Mutating a minibinder against a DAC domain-containing protein

Target, DAC domain-containing protein: MAAQPTDDRMSDSIERPSPTDAEREAAPESAVLDRIRGCVEDVSLAFDRWDDAHVRGPGLYVVIERDPTTAFSDPMGSNRWPVEDCPSVFDQSGALFEAAQSVAVACDGAVVVRSDGTVRPSMVRLTQLTEAEAEAVDQLPYADWMGTRHMSALETSTRDAVFAVVTLSEENGRVTVFRDGTYEDRQRGVLGEE

Starting binder: MAKSKTKKIPNSNKTIDELVEIAIDFLKEFLGEPDIEIKKVKVKDPSFFDDDGDSAAIFLETADGEKFVAMFRKDEKNNLINMRFFEIR

Computed backbone of the complex, before any changes:
């Protein structure tokens, strides 16, 4: 489409650029990650009661698969992603945002996204590393701000089948990307920036 | 490499305070120091006591500045709580 010389919308929460077909083909997991991280940050920014000690905010826990297979998860009952409304993270930004927001307020499980951006319908609970697996990796940089889901995300990010895990903390709105046993943490004050 | 210890605990509706007590008792046993002073306890359990919740983490810091985590997870199939305990740096 030609240039957009004026702002058509006042809100910036759901209008993020999508990757091109070539970008998705060259680095599919990275394109999925960028799309998901942006969406998760939008969900955090849209909630305006993070400073209220009596209110828990939305929480999200998104796993991006590298390739299929591997036992990194258990089924989580009836928690489901609304695939009828948003089967792919590359659908329209509004559909992705609304699906993510609905899951963030209603569900505790992890959303699983394939490397091509399609979202698995069943949400899951991520399993901890076994003792043997924990001995096989370097000491992980656990931090005292992490809850158990953050620690599980860090551990899950070391598994061969997992490209990354993105989390939104229901406690304070921070967004964290876990990759290969390390993480980049973005507190609410820096969300939406490059 | 990171070293962790595990312990299986009967799932009998433990309270947060009981989990903290279990973590501290295990830390003392782990260090072989029954009189060690615990300087800080930080509980992270956003979902353990909810209907769908299954995990809690308890951060412990000794007076000497040593830091540990006890991670608890419910195992409802076997009616147990699994604890994984490790030092962090």
């Amino acid at each position: 489409m030609a240039a957009q010389p004026t702002d058509d919308r006042m809100s910036d929460s759901i209008e993020r650029p999508s990757p091109t077909d070539a970008e998705r083909e060259a680095a599919p997991e990275s394109a999925v990650l960028d799309r998901i991280r942006g969406c998760v940050e939008d969900v955090s920014l849209a909630f305006d009661r993070w400073d209220d000690a009596h209110v828990r905010g939305p929480g999200l826990y998104v796993v991006i698969e590298r390739d299929p297979t591997t036992a990194f998860s258990d089924p989580m009952g009836s928690n489901r992603w609304p695939v009828e409304d948003c089967p792919s993270v590359f659908d329209q930004s509004g559909a992705l945002f609304e699906a993510a927001q609905s899951v963030a307020v209603a569900c505790d499980g992890a959303v699983v996204v394939r490397s091509d951006g399609t979202v698995r319908p069943s949400m899951v609970r991520l399993t901890q590393l076994t003792e043997a697996e924990a001995e096989a990796v370097d000491q992980l940089p656990y931090a005292d701000w992490m809850g158990t889901r953050h620690m599980s995300a860090l551990e899950t990010s070391t598994r061969d089948a997992v490209f990354a895990v993105v989390t939104l903390s229901e406690e304070n709105g921070r967004v964290t990307v876990f990759r290969d046993g390390t993480y980049e943490d973005r507190q609410r004050g820096v969300l939406g920036e490059e | 490499m990171a070293k962790s210890k595990t312990k299986k605990i009967p799932n009998s509706n433990k309270t947060i305070d009981e989990l903290v007590e279990i973590a501290i008792d295990f830390l003392k046993e782990f260090l072989g120091e029954p009189d060690i002073e615990i300087k800080k306890v930080k509980v992270k359990d956003p979902s353990f006591f909810d209907d769908d919740g299954d995990s809690a983490a308890i951060f412990l810091e000794t007076a000497d500045g040593e830091k540990f985590v006890a991670m608890f997870r419910k195992d409802e199939k076997n009616n147990l709580i699994n604890m994984r305990f490790f030092e962090i740096r």

All structures and binding outcomes here are computed predictions, not measurements.

Given E87K, the model expects improved binding. Glu87, on the binder's fifth strand, only grazes target Gln139, and Lys87 has no steady contact. The charge reversal may suit the acidic target, though no direct interaction explains the gain. This variant becomes the baseline.

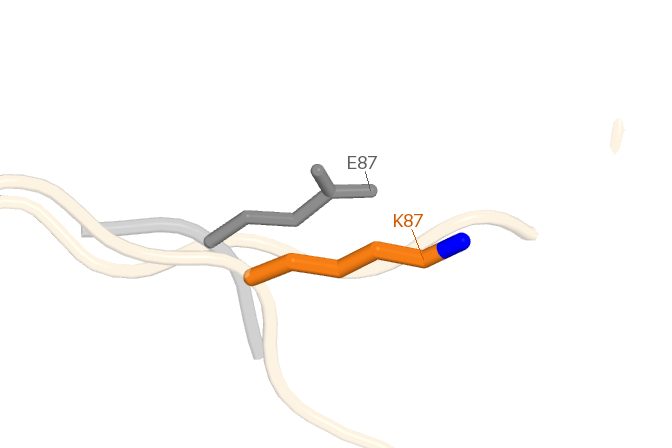
E87K, with the old side chain gray and the new one orange; target residues, blue in the close-ups, are too distant to appear here. Throughout, dashed lines are the polar contacts of just the one model drawn; only those that persist from model to model count as bonds in the text.

Against the baseline, F86R/I88N/R89Q wins on predicted affinity. On the fifth strand, Phe86 and Ile88 simply rest against target Tyr142, and the terminal Arg89 brushes Gln139. In the shifted pose, Arg86 lies along the target's loop, hydrogen-bonds to Tyr142 and the Ala134 and Val137 backbone, and forms a salt bridge with Glu155. Asn88 bonds to the Tyr142 backbone, and Gln89 pairs backbone to backbone with Leu140. Satisfying the loop's polar groups probably helps, but no single mutation can take the credit. All three carry forward.

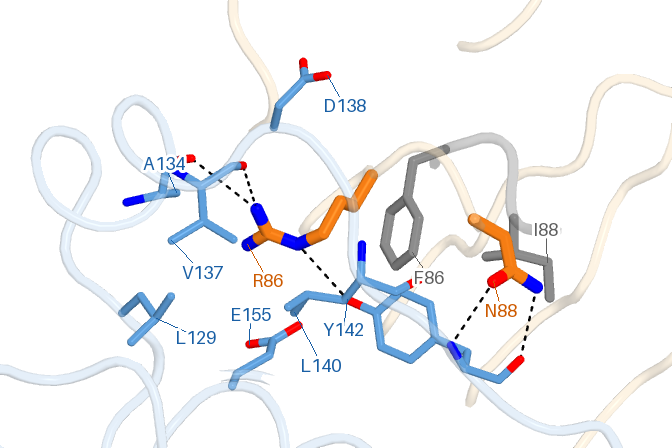
F86R and I88N, with target Ala134, Val137, Leu140, Tyr142 and Glu155.

Next is D45E. Predicted call: sharply reduced binding. Binder loop residue Asp45 sits against target Thr148 and hydrogen-bonds to both its side chain and backbone, while Glu45 hardly reaches it. The charge is unchanged, so the extra methylene likely carries the carboxylate out of position. Asp45 stays.

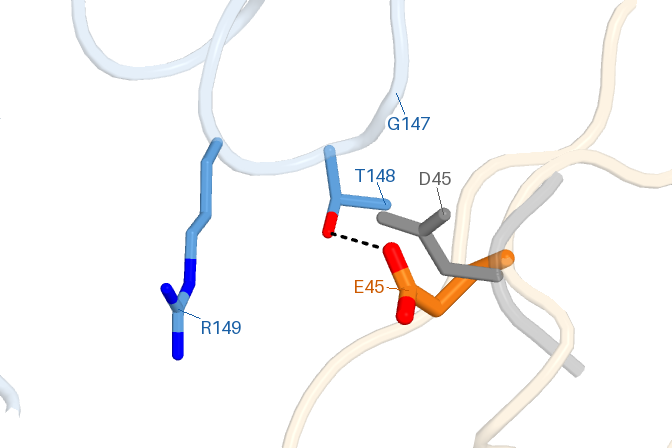
D45E, with target Gly147, Thr148 and Arg149.

With R86F/K87I/N88V, computed binding comes out much weaker than for the baseline. These fifth-strand positions hold the target's loop, with Lys87 now touching Gln139 and pairing with the Leu140 backbone. The hydrophobic replacements yield no reliable pose, so their contacts cannot be read. Losing the side-chain hydrogen bonds of Arg86 and Asn88 is a plausible cause. The set is dropped.

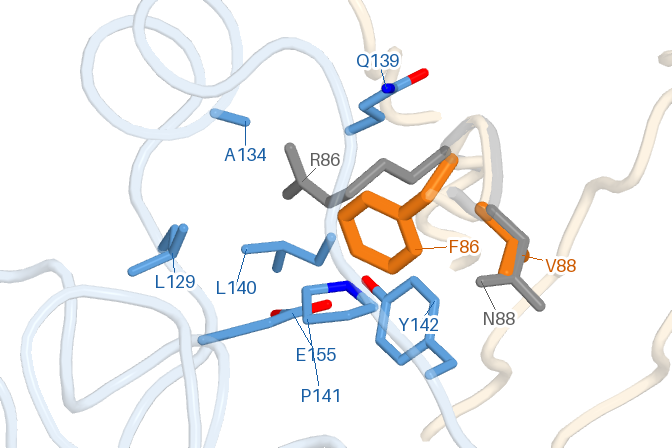
R86F and N88V laid onto the earlier pose, with target Ala134, Leu140, Tyr142 and Glu155.

Relative to the baseline, R84K is predicted to disfavor complex formation. Arg84, also on the fifth strand, bonds to the target's Leu129 backbone and leans on Ala134. Lys84 keeps the bond but leans on Gln128, and binder Arg86 loses its bond to Ala134. Arginine's broader head may better support this corner, and it is retained.

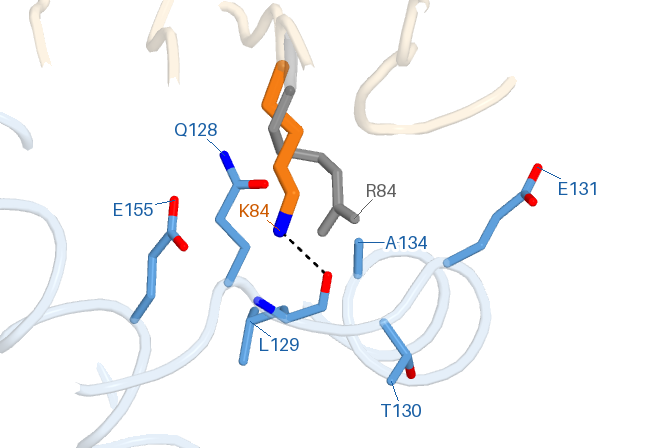
R84K, with target Gln128, Leu129 and Ala134.

Predicted affinity for K44Q goes down steeply. From the second strand, Lys44 bonds to the backbone of target Asp144 and Met146 and touches Met151. Gln44 keeps only the Asp144 bond, and binder Arg86 loses its salt bridge to Glu155. A long, charged donor seems better suited to these backbone carbonyls than a shorter, neutral amide. Lys44 stays.

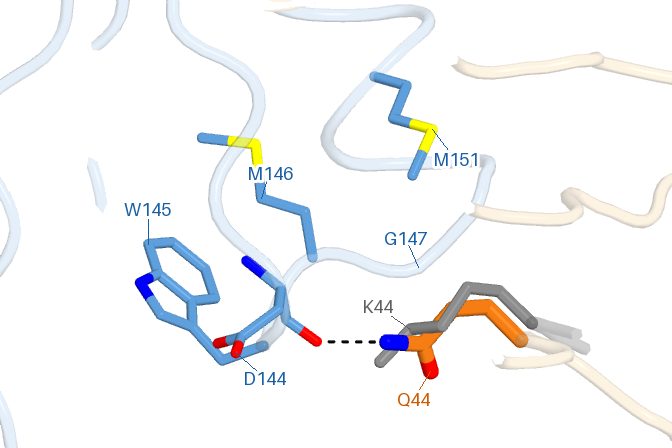
K44Q, with target Asp144, Met146 and Met151.

Given R73Y, the model expects diminished binding. Arg73, on the fourth strand, bonds to the target's Leu126 backbone and lies against Gln128. Tyr73 retains only the Gln128 contact, and the salt bridge from binder Asp54 to target Arg125 also disappears. That wider disturbance may contribute to the decline. The baseline holds.

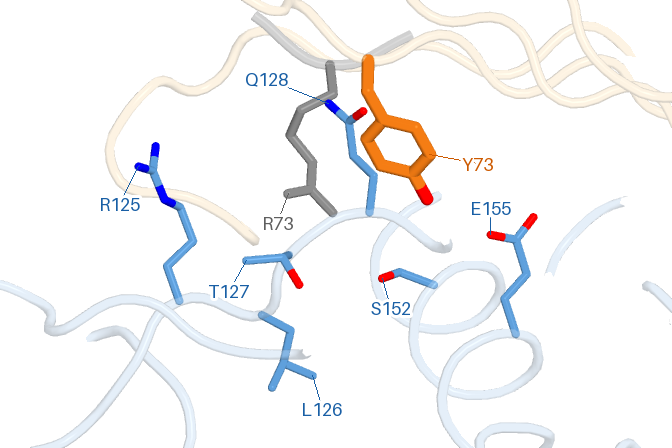
R73Y, with target Arg125, Leu126 and Gln128.

Against the baseline, Q89E loses heavily on predicted affinity. Both residues touch target Pro141 from the binder's C-terminus, but Glu89 lacks the backbone pairing with Leu140. Binder Lys87 loses its pairing too, and Arg86 lets go of Glu155 and its Tyr142 hydrogen bond. Added negative charge near an acidic surface may loosen the whole segment. Gln89 stays.

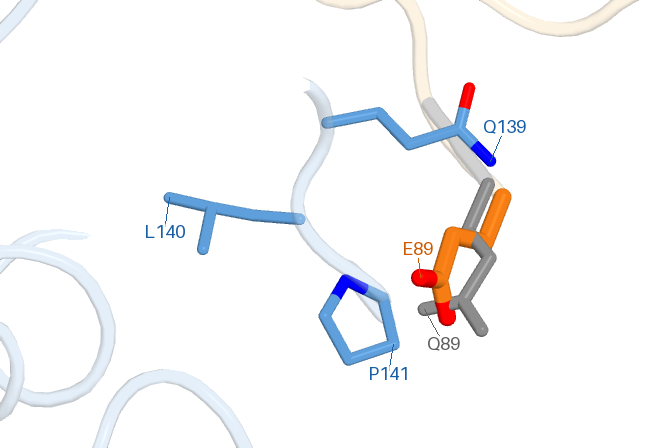
Q89E, with target Gln139, Leu140 and Pro141.

The next step is K3R. Predicted call: essentially no effect on binding. In the binder's N-terminal loop, either side chain only skims target Glu135, so exchanging one positive residue for another has little to alter. It is not adopted.

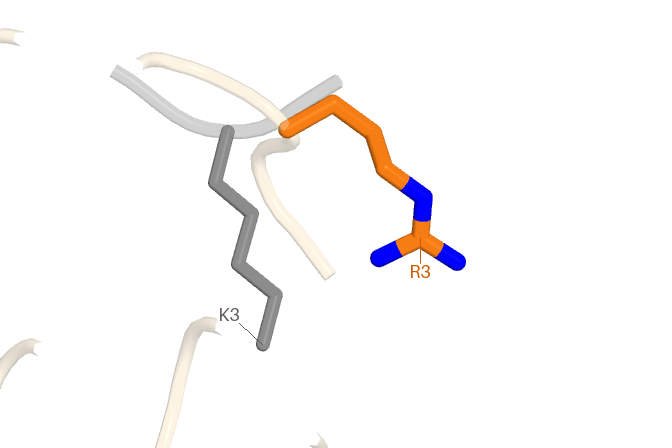
K3R, with no target residue close enough to be drawn.

With F59M, computed binding comes out much stronger than for the baseline. On the third strand, Phe59 presses against target Tyr142 and Met151, whereas Met59 contacts only Met151. Elsewhere, binder Lys5 engages Glu135 and Asp138, and the Asn82 backbone bonds to Gln128. Flexible methionine may fit this hydrophobic patch better than a rigid ring, letting the surrounding interface settle. This is the new baseline.

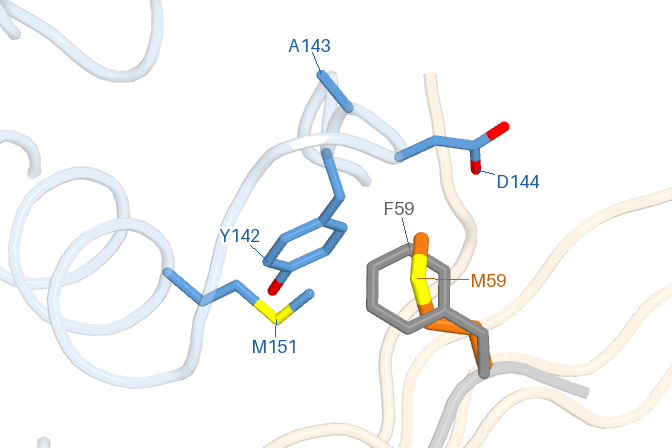
F59M, with target Tyr142 and Met151.

Relative to the baseline, S4T seems to leave modelled complex formation unaffected. Ser4, in the N-terminal loop, hydrogen-bonds to target Glu135, while Thr4 makes no lasting contact. That bond is probably exposed to water and worth little. Ser4 remains.

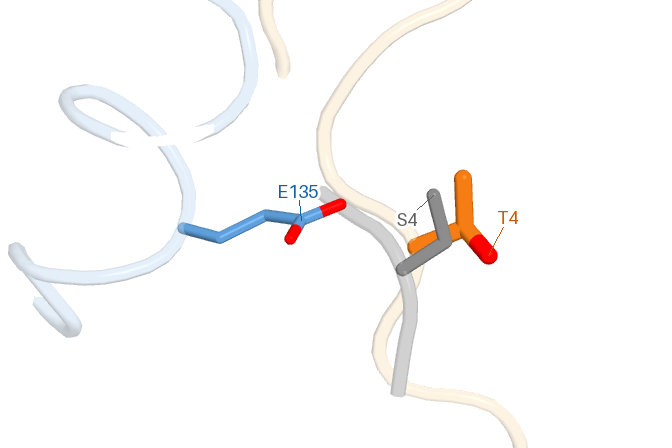
S4T, with target Glu135.

Predicted affinity for R73W stays about the same. Like tyrosine, tryptophan keeps the contact with target Gln128 and gives up the Leu126 bond, so that bond alone is unlikely to explain the earlier decline. Both also remove a positive charge beside target Arg125, but here the binder's Asp54 salt bridge survives. This may matter, although the baselines differ. Arg73 remains.

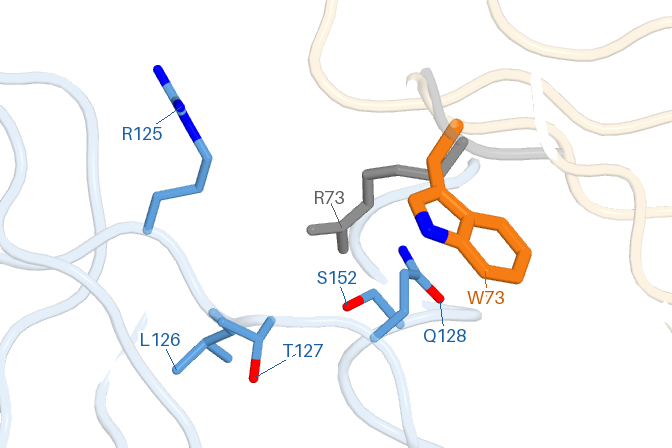
R73W, with target Arg125, Leu126 and Gln128.

Given N82T, the model expects largely unaltered binding. Asn82, on the fifth strand, bonds through its backbone to target Gln128. Thr82 rests against Gln128 instead, apparently an even trade. The baseline is unchanged.

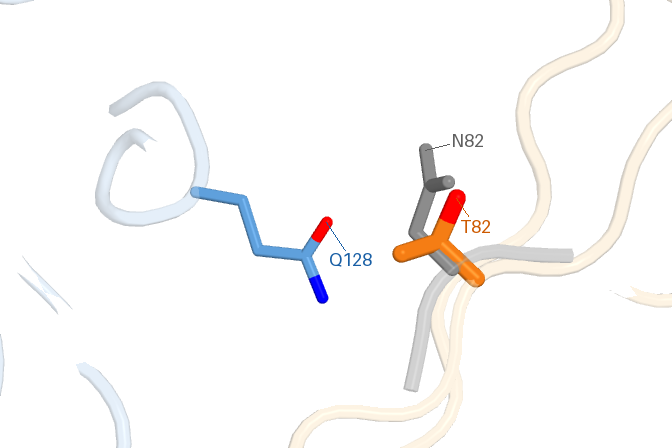
N82T, with target Gln128.

Against the baseline, I36V ties on predicted affinity. Neither residue at this binder loop position steadily contacts the target, so trimming a carbon presumably matters little, even though binder Lys87 slips off target Gln139. Ile36 is kept.

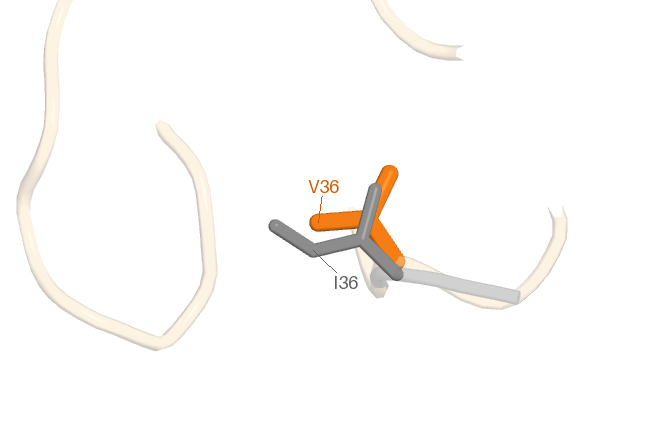
I36V, with no target residue near enough to be shown.

Now N82L. Predicted call: greatly reduced binding. Leu82 loses the backbone bond to target Gln128 and, unlike threonine, offers no contact in its place. Binder Ser4 and Lys5 also lose their bonds to Glu135, while Arg84 gains a salt bridge to Glu155. A larger, nonpolar side chain may sit poorly at this polar edge. Asn82 stays.

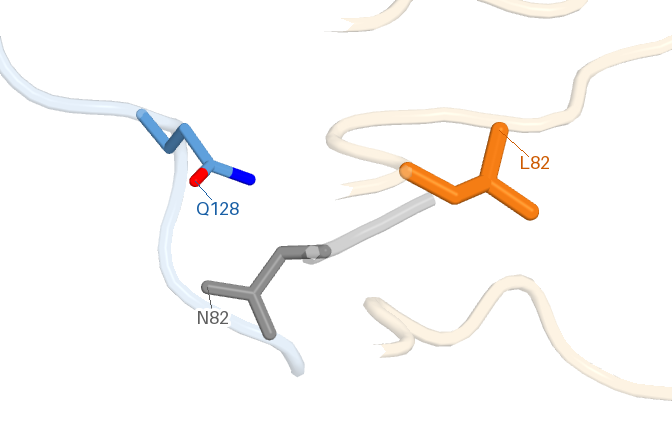
N82L, with target Gln128.

With N88R, computed binding comes out about equal to the baseline. Arg88 preserves the fifth strand's packing and backbone-directed bond at target Tyr142 and adds a salt bridge to Asp144. An exposed ion pair may only just repay the cost of displacing water and ordering a long side chain. It is not carried forward.

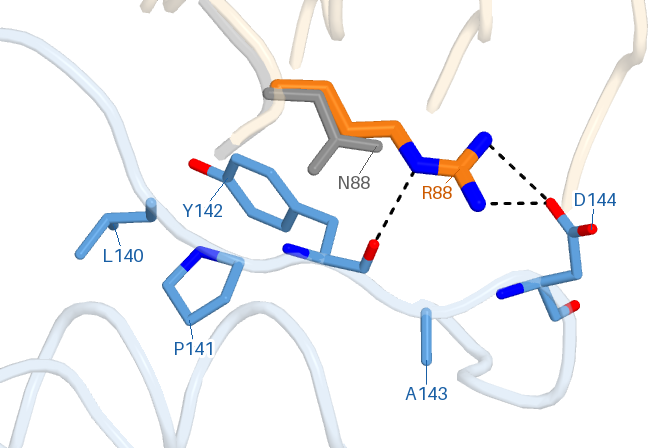
N88R, with target Tyr142 and Asp144.

The best design overall carries F59M/F86R/E87K/I88N/R89Q. It has a confidently modelled interface and is predicted to bind far better than the starting binder.

Final binder: MAKSKTKKIPNSNKTIDELVEIAIDFLKEFLGEPDIEIKKVKVKDPSFFDDDGDSAAIMLETADGEKFVAMFRKDEKNNLINMRFRKNQ

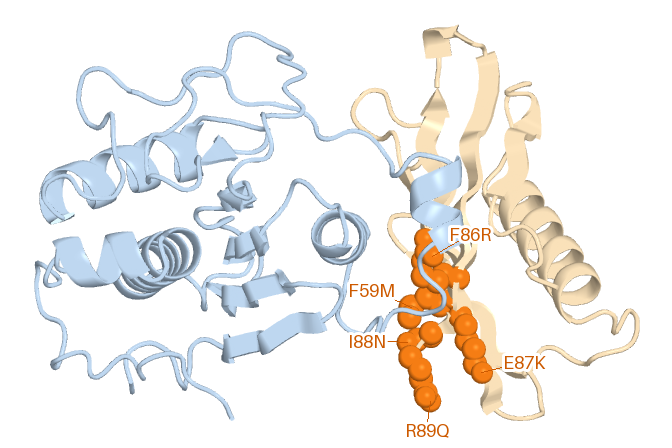
The final complex, with the target pale blue, the binder pale orange and the side chains that differ from the start as orange spheres.

The predictions favor a binder that meets this target's exposed loop backbone with polar groups around a compact hydrophobic contact. On the binder, that means Arg86 reaching the Ala134 and Val137 backbone, Lys87 and a neutral Gln89 pairing with Leu140, and a hydrogen-bond donor, Asn or Arg, at position 88 beside Tyr142. Binder Lys44 supplies a charged donor to the Asp144 and Met146 backbone, the short Asp45 fits Thr148, and Arg84 does better than lysine near Leu129. Against target Met151, flexible methionine is preferred to phenylalanine at binder position 59. Beside target Gln128, position 82 suits a small polar residue, and position 73 accepts arginine or tryptophan.

The predictions argue against acidic residues at binder positions 87 and 89, an all-hydrophobic stretch at 86 to 88, glutamine at 44, a longer acid at 45, tyrosine at 73 and leucine at 82. Conservative changes at 3, 4 and 36 make little modelled difference, and an added salt bridge need not improve predicted binding.